# Fitting a minibinder to a charged surface of nucleoside diphosphate kinase

This site on nucleoside diphosphate kinase mixes small nonpolar patches with lysines and carboxylates. A binder must cover the patches while giving the charges partners or leaving them in water. The starting 63-residue minibinder lays its third helix across the site, while its first helix and terminal loop reach to either side. All structures and binding effects here are computed, and none has been measured.

Target: MIMMERTLILIKPDGVERGLIGEILSRFERVGLKIIGMKMVWIDKEFSKKHYAAHVEKQFYKGLEAFIVSGPVVAMVLEGIEAVDLVRKLVGATEPKSSAPGTIRGDYAHHSYGYADKKGIAIRNLIHASGSKEDAKAEVALWFTAKELHSYTTVHEKHTL

Starting binder: QADLRKLEREFGIDSTDPEFLAFARRIRAKTLAEAVHAYAILRAARRRREGREDPDSRDDDDI

Folding the sequences together gives this model.
Amino acid sequence: MIMMERTLILIKPDGVERGLIGEILSRFERVGLKIIGMKMVWIDKEFSKKHYAAHVEKQFYKGLEAFIVSGPVVAMVLEGIEAVDLVRKLVGATEPKSSAPGTIRGDYAHHSYGYADKKGIAIRNLIHASGSKEDAKAEVALWFTAKELHSYTTVHEKHTL
Amino acid sequence: QADLRKLEREFGIDSTDPEFLAFARRIRAKTLAEAVHAYAILRAARRRREGREDPDSRDDDDI
Repeated sequence: MIMMERTLILIKPDGVERGLIGEILSRFERVGLKIIGMKMVWIDKEFSKKHYAAHVEKQFYKGLEAFIVSGPVVAMVLEGIEAVDLVRKLVGATEPKSSAPGTIRGDYAHHSYGYADKKGIAIRNLIHASGSKEDAKAEVALWFTAKELHSYTTVHEKHTL
Repeated sequence: QADLRKLEREFGIDSTDPEFLAFARRIRAKTLAEAVHAYAILRAARRRREGREDPDSRDDDDI
């Protein structure tokens, strides 16, 4: 049995509040990635410190925390061939201003580090995607229980796998 | 607990390590399992940064 690679995606409060959930979901499904878990959650500050554990001591963390707890997020686990790298490619650069046309961030946002830093806010970049396979393993386990992840077969797998 | 020991092995985390324990207190984890998951995220980010020219770059951590 070949274990397909998994990665975590969060549609962040700006993506949810801007009504972009469907647009973003379609970007992943149209390339043949499989959604194996998905839920809307409104996290608190303690959970933010777990997800953003690498950033808690950084000056920008307070803005990042304030943003991620400001509204609900849609969390999902995507499964597919080299899903971590593929999803990061589809999402684009962390800074939307630097993201290429054709990426989610490049097509739907224009925020920049310079603007965000001047305003003292987190960058508005729509989406989180796990940074590496190691990040994905830990993040999936943080956000989803085993009961919330589902093993099923799509009908197009003879063409996409 | 058995589930916790499995989790420690899966992520390569020693829950008796002083650095881990200090981290768990700092984030006020509700359970030890939550602390292990969050610490695994921290360690993954550190390993990525060790090979970078700018370890404080926001681009590689996808914030």

Each round edits the parent, the best binder so far.

## Round 1

Changing leucine 42 to glutamine and aspartate 60 to glutamine makes binding less likely, by the model. In the parent, Leu42 rests on the target's Ala53 and Ala54, while Asp60 only grazes its Arg88. Losing nonpolar cover could matter, but the variant has no reliable pose to inspect.

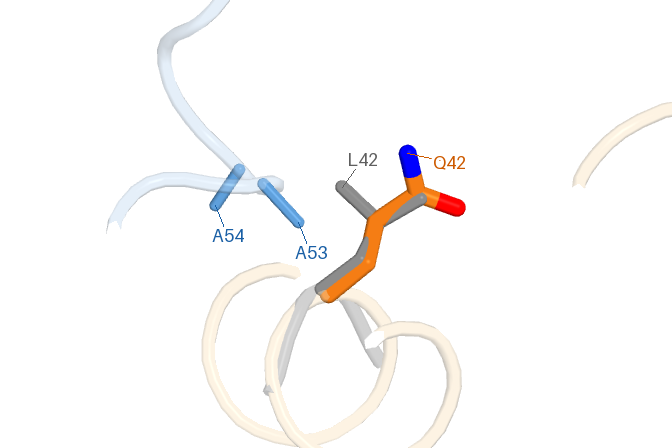
Leucine 42 to glutamine beside the target's Ala53 and Ala54, with the old side chain gray, the new one orange and target residues blue. Here and below, any dashes link polar atoms that lie close in one sampled model; the description keeps to bonds found in a majority of the models.

## Round 2

With arginine 48 to glutamine and aspartate 62 to methionine, the modelled chance of binding falls. The parent's Arg48 lies against the target's Gly131 and Ser132 and forms a salt bridge with its Asp135, whereas Asp62 makes only glancing contact. The pose is uncertain, but neutral glutamine cannot supply that bridge.

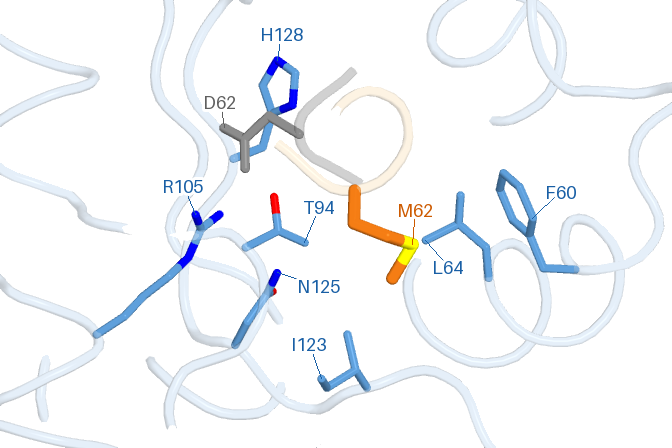
Aspartate 62 to methionine near the target's Thr94, Asn125 and His128.

## Round 3

Alanine 40 to proline and alanine 45 to valine give a binder the model finds less likely to bind. Both alanines sit in the third helix and scarcely meet the target. No dependable complex emerges. Proline lacks the backbone NH that a helix uses, so distortion is a plausible cause.

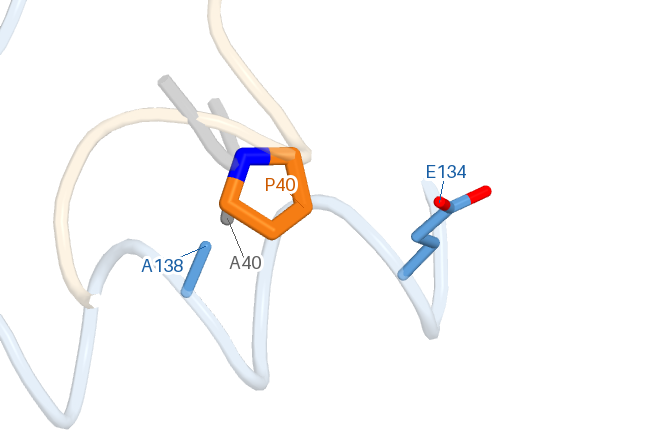
Alanine 40 to proline, laid onto the parent's pose, near the target's Glu134 and Ala138.

## Round 4

Alanine 40 to leucine, together with isoleucine 63 to asparagine, lowers the predicted likelihood of binding. Ala40 only brushes the target's Ala138, but Ile63 nestles against its His55, Phe60 and Leu64. A polar amide may suit that largely nonpolar cluster poorly, though the pose is unresolved.

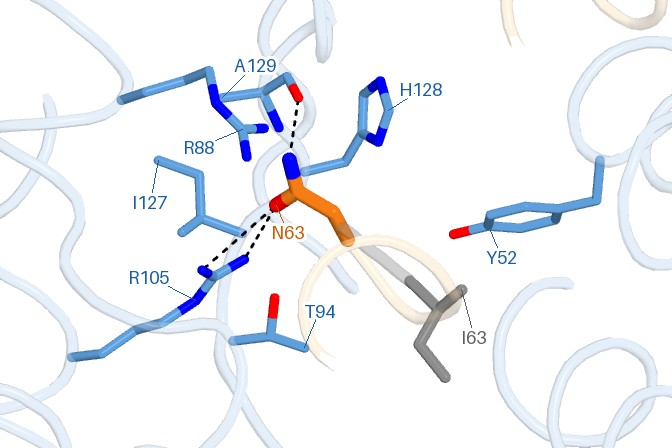
Isoleucine 63 to asparagine near the target's Tyr52, Arg88 and His128.

## Round 5

The edits are arginine 48 to asparagine, aspartate 60 to valine and aspartate 61 to tyrosine, and binding is less likely in the model. They remove the charges that pair Arg48 with the target's Asp135 and Asp61 with its Lys58. With no trustworthy pose, either loss could be responsible.

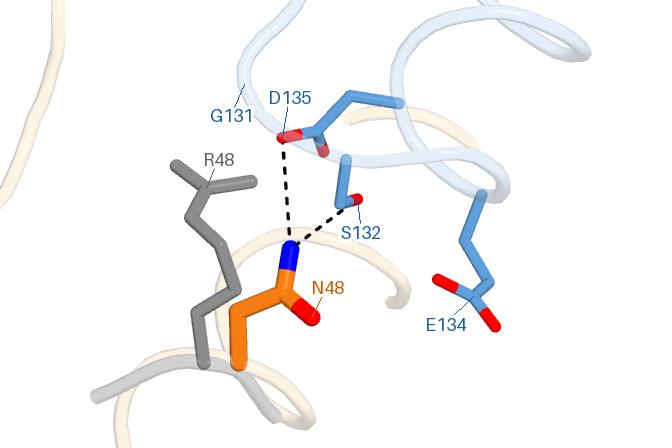
Arginine 48 to asparagine near the target's Gly131, Ser132 and Asp135.

## Round 6

Leucine 42 to tyrosine and alanine 44 to isoleucine reduce the computed chance of binding. Leu42 covers the target's Ala53 and Ala54, and Ala44 fits against its Glu134 and Asp135. Larger side chains may crowd these contacts, although the model cannot place the variant with confidence.

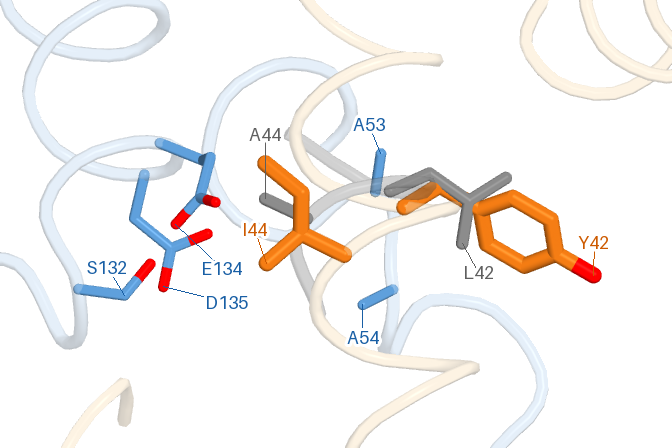
Alanine 44 to isoleucine and leucine 42 to tyrosine near the target's Ala53, Ala54, Glu134 and Asp135.

## Round 7

Changing histidine 37 to isoleucine and aspartate 60 to glutamine makes binding more likely, by the model. His37 hydrogen-bonds to the backbone of the target's Ala141. Ile37 gives up that bond but still covers Ala141 and Leu142, a nonpolar pair that plausibly favors hydrocarbon. Gln60, like the aspartate, only grazes the target's Arg88. Both edits pass into the new parent.

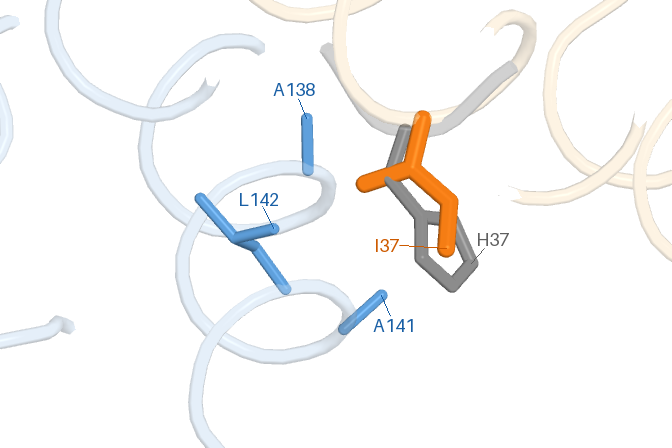
Histidine 37 to isoleucine beside the target's Ala138, Ala141 and Leu142.

## Round 8

After alanine 44 to valine and arginine 58 to glycine, the binder is predicted to be far less likely to bind. The parent's Arg58 leans on the target's Phe60 and Tyr113 and pairs with its Asp117. No reliable pose remains. As in round 6, a branched residue at 44 may crowd the target's Glu134 and Asp135, and glycine may also loosen the loop.

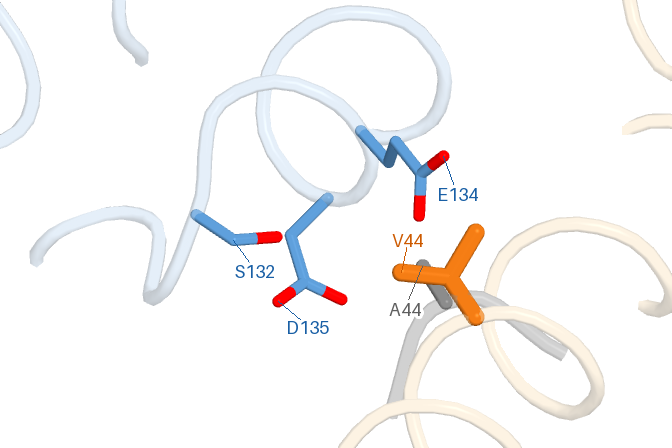
Alanine 44 to valine near the target's Ser132, Glu134 and Asp135.

## Round 9

Lysine 30 to arginine, isoleucine 37 to tyrosine and isoleucine 41 to valine make binding much less likely in the model. Lys30 pairs with the target's Glu46, and both isoleucines meet its Leu142. Tyrosine may be too bulky there, but the pose is uncertain and the edits cannot be separated.

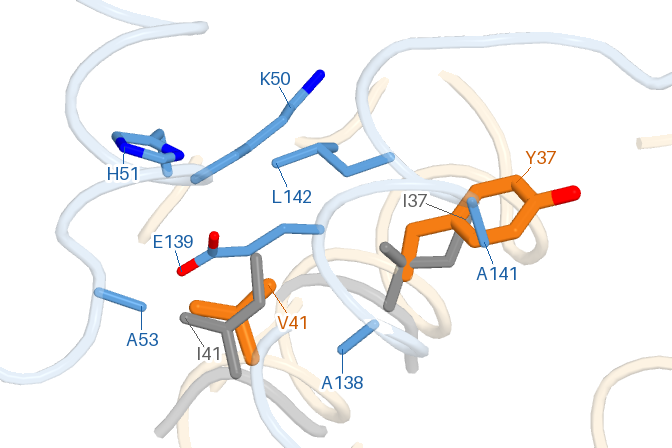
Isoleucine 41 to valine and isoleucine 37 to tyrosine near the target's His51, Ala138 and Leu142.

## Round 10

With isoleucine 41 to valine, leucine 42 to glutamine and arginine 49 to methionine, the modelled chance of binding rises. Arg49 sits near a like charge, the target's Lys58; neutral Met49 rests on the target's His55, probably easing the repulsion. Val41 keeps the target's His51, Ala138 and Leu142 but releases Glu139, and Gln42 still covers its Ala53 and Ala54.

The binder's Ala45 gains a backbone hydrogen bond to the target's Asp135, while its Arg26 loses a salt bridge to the target's Glu57. All three edits carry forward. Val41 and Gln42 each appeared in an earlier setback, so context matters.

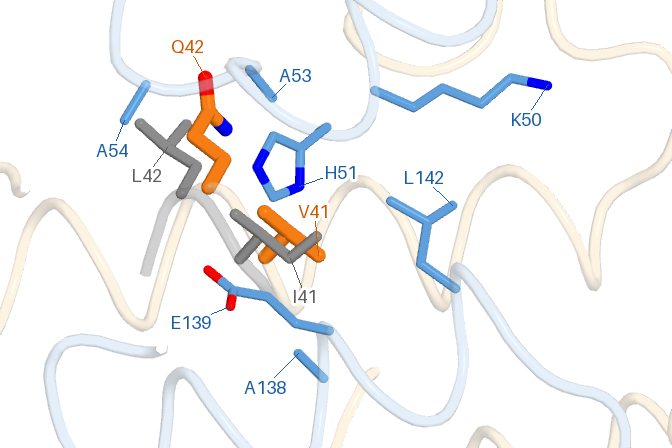
Isoleucine 41 to valine and leucine 42 to glutamine near the target's Ala53, Ala54, Ala138 and Leu142.

## Round 11

Arginine 58 to glutamine and aspartate 62 to glutamate leave binding about as likely as before, by the model. Gln58 keeps the target's Phe60 but loses its Tyr113 and Asp117. Glu62 trades a backbone hydrogen bond with the target's His128 for a bond to its Ala129 backbone and salt bridges to its Arg88 and Arg105. Gains and losses may cancel, and the parent stays.

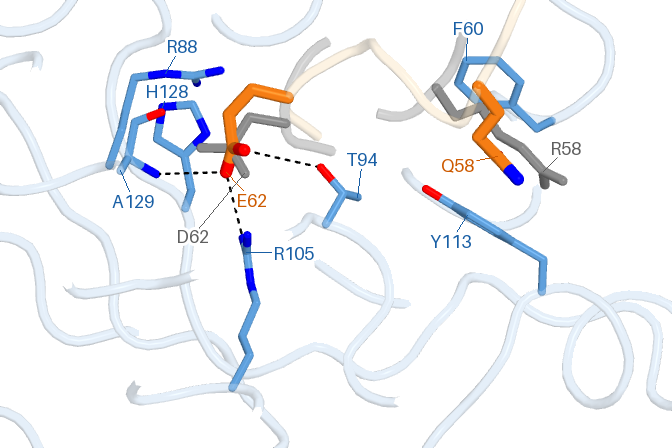
Aspartate 62 to glutamate and arginine 58 to glutamine near the target's Phe60, Arg88, Arg105 and Tyr113.

## Round 12

Alanine 38 to valine and arginine 58 to glutamate yield a binder the model rates more likely to bind. Val38 offers more hydrocarbon to the target's Lys50, and Gln42 gains a hydrogen bond to the target's Ala53 backbone. Yet Glu58 holds none of the arginine's contacts, Val41 leaves the target's His51 and Ile63 leaves its His55. The contacts only partly explain the gain. Both edits are kept.

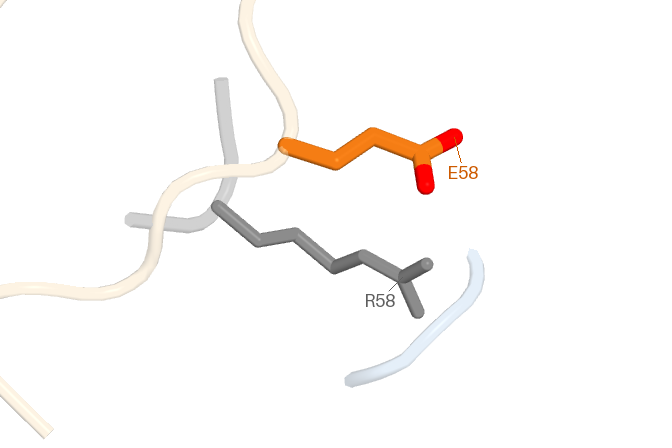
Arginine 58 to glutamate, with the old binder laid onto the new pose and no target residue close enough to draw.

## Round 13

Glutamine 42 to methionine and arginine 47 to tyrosine sharply lower the predicted chance of binding. Met42 still covers the target's Ala53 and Ala54 but loses the hydrogen bond. Tyr47 makes no lasting contact, and the binder's Arg43 also lets go of the target's Glu134. Leaving that carboxylate without either arginine is probably costly.

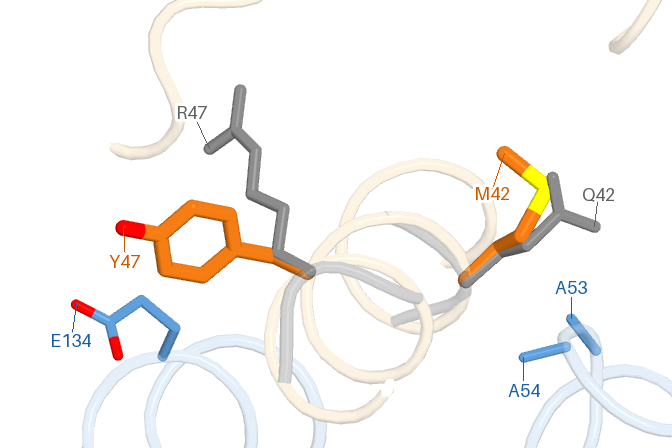
Glutamine 42 to methionine and arginine 47 to tyrosine near the target's Ala53, Ala54 and Glu134.

## Round 14

With valine 41 to isoleucine and methionine 49 to serine, binding is less likely in the model. Ile41 regains the target's Glu139, but short Ser49 abandons its His55. The binder's Ala45 loses its bond to the target's Asp135, and Phe11 slips off the target's Ala141, suggesting a shift in seating.

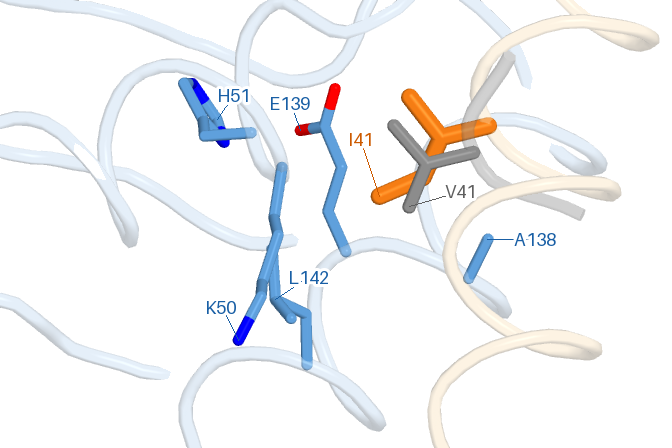
Valine 41 to isoleucine near the target's Ala138, Glu139 and Leu142.

## Round 15

The model finds binding far less likely after valine 41 to arginine and glutamine 60 to aspartate. Val41 sits on the target's nonpolar Ala138 and Leu142, an awkward place for a long cation. In this parent, Gln60 lies against the target's Phe60 and bonds through its backbone to Thr94. No credible pose distinguishes the two effects.

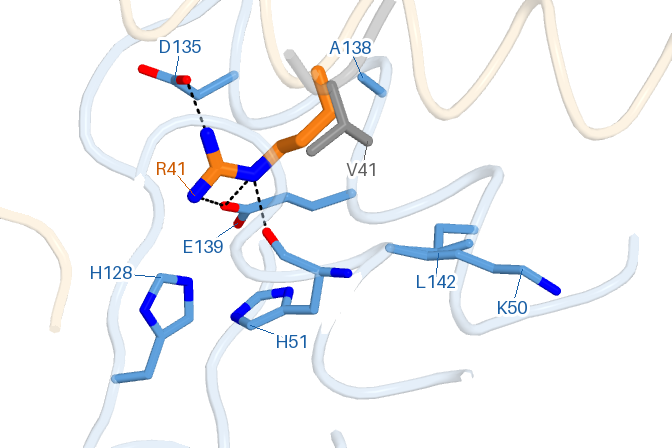
Valine 41 to arginine near the target's His51, Ala138, Glu139 and Leu142.

## Round 16

Isoleucine 37 to threonine, valine 41 to alanine and arginine 43 to glutamine greatly reduce the computed likelihood of binding. The edits thin the hydrocarbon over the target's Leu142 and remove a charge that pairs with its Glu134. Either could matter, and the pose is unresolved.

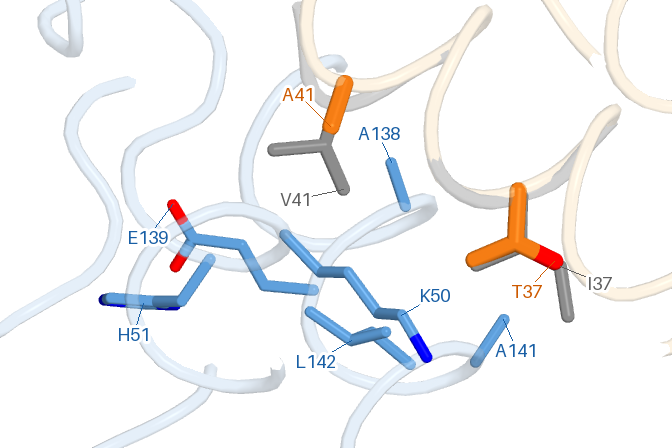
Valine 41 to alanine and isoleucine 37 to threonine, laid onto the parent's pose, near the target's Ala138, Ala141 and Leu142.

## Round 17

Changing glutamate 34 to arginine and glutamine 42 to glutamate makes binding less likely, by the model. Glu34 forms a salt bridge with the target's Lys50, whereas Arg34 confronts it with a like charge. Glu42 still covers the target's Ala53 and Ala54 but has no side-chain donor for the backbone bond. Both changes plausibly contribute.

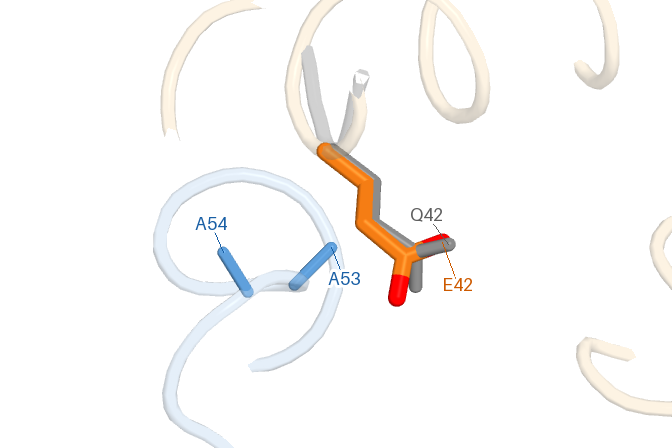
Glutamine 42 to glutamate beside the target's Ala53 and Ala54.

## Round 18

Arginine 46 to glutamate, methionine 49 to lysine and aspartate 61 to leucine leave the binder far less likely to bind in the model. Position 46 has little contact to lose. Lys49 gives up the target's His55 and restores a positive charge near its Lys58, a likely penalty. Leu61 loses the backbone bond to the target's Thr94.

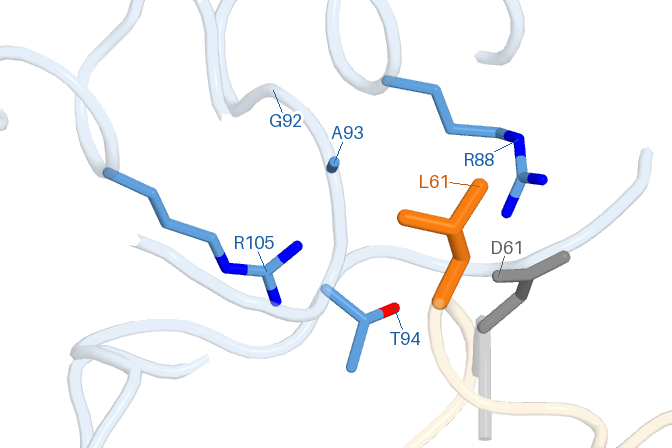
Aspartate 61 to leucine near the target's Arg88, Thr94 and Arg105.

## Round 19

With valine 41 to alanine and aspartate 59 to serine, the predicted chance of binding drops steeply. Position 59 is marginal before and after. Ala41 loses the target's Leu142 and scarcely reaches its Ala138, while the binder's Glu10 comes away from the target's Lys137. Alanine is probably too small to support this patch.

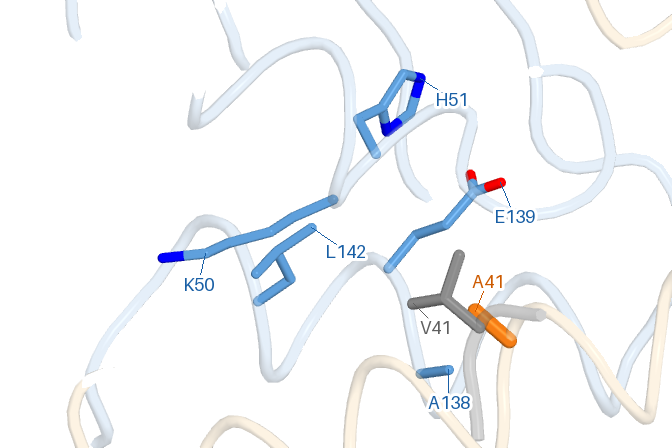
Valine 41 to alanine near the target's Ala138 and Leu142.

## The resulting design

The best design comes from round 12 and carries Ile37, Val38, Val41, Gln42, Met49, Glu58 and Gln60. By the model, it is far more likely to bind than the starting binder, and its interface is confidently placed.

Final binder: QADLRKLEREFGIDSTDPEFLAFARRIRAKTLAEAVIVYAVQRAARRRMEGREDPDSEDQDDI

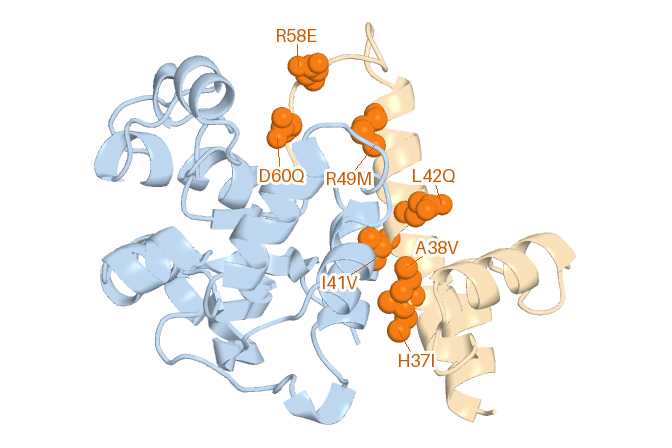
The final complex, with the target pale blue, the binder pale orange and side chains that differ from the start as orange spheres.

## What the target asks of a binder

Because edits came in groups, single-position preferences remain inferences. The predictions favor a nonpolar core in which the binder's Phe11, Ile37 and Val41 cover the target's Ala138, Ala141 and Leu142. They also favor small Ala44, an amide at 42 for the target's Ala53 backbone, and neutral Met49 against its His55.

Around this core, the favored binder matches charges: Glu34, with Val38 alongside, meets the target's Lys50, Arg43 and Arg47 meet its Glu134, and Arg48 meets its Asp135. The terminal loop supplies backbone hydrogen bonds and sets Ile63 against the target's Tyr52 and Leu64, while position 58 needs no steady contact.

The predictions disfavor positive charge at binder positions 34 and 49, alanine or arginine at 41, branching at 44, proline within the third helix, and removal of the arginines facing the target's Glu134 and Asp135.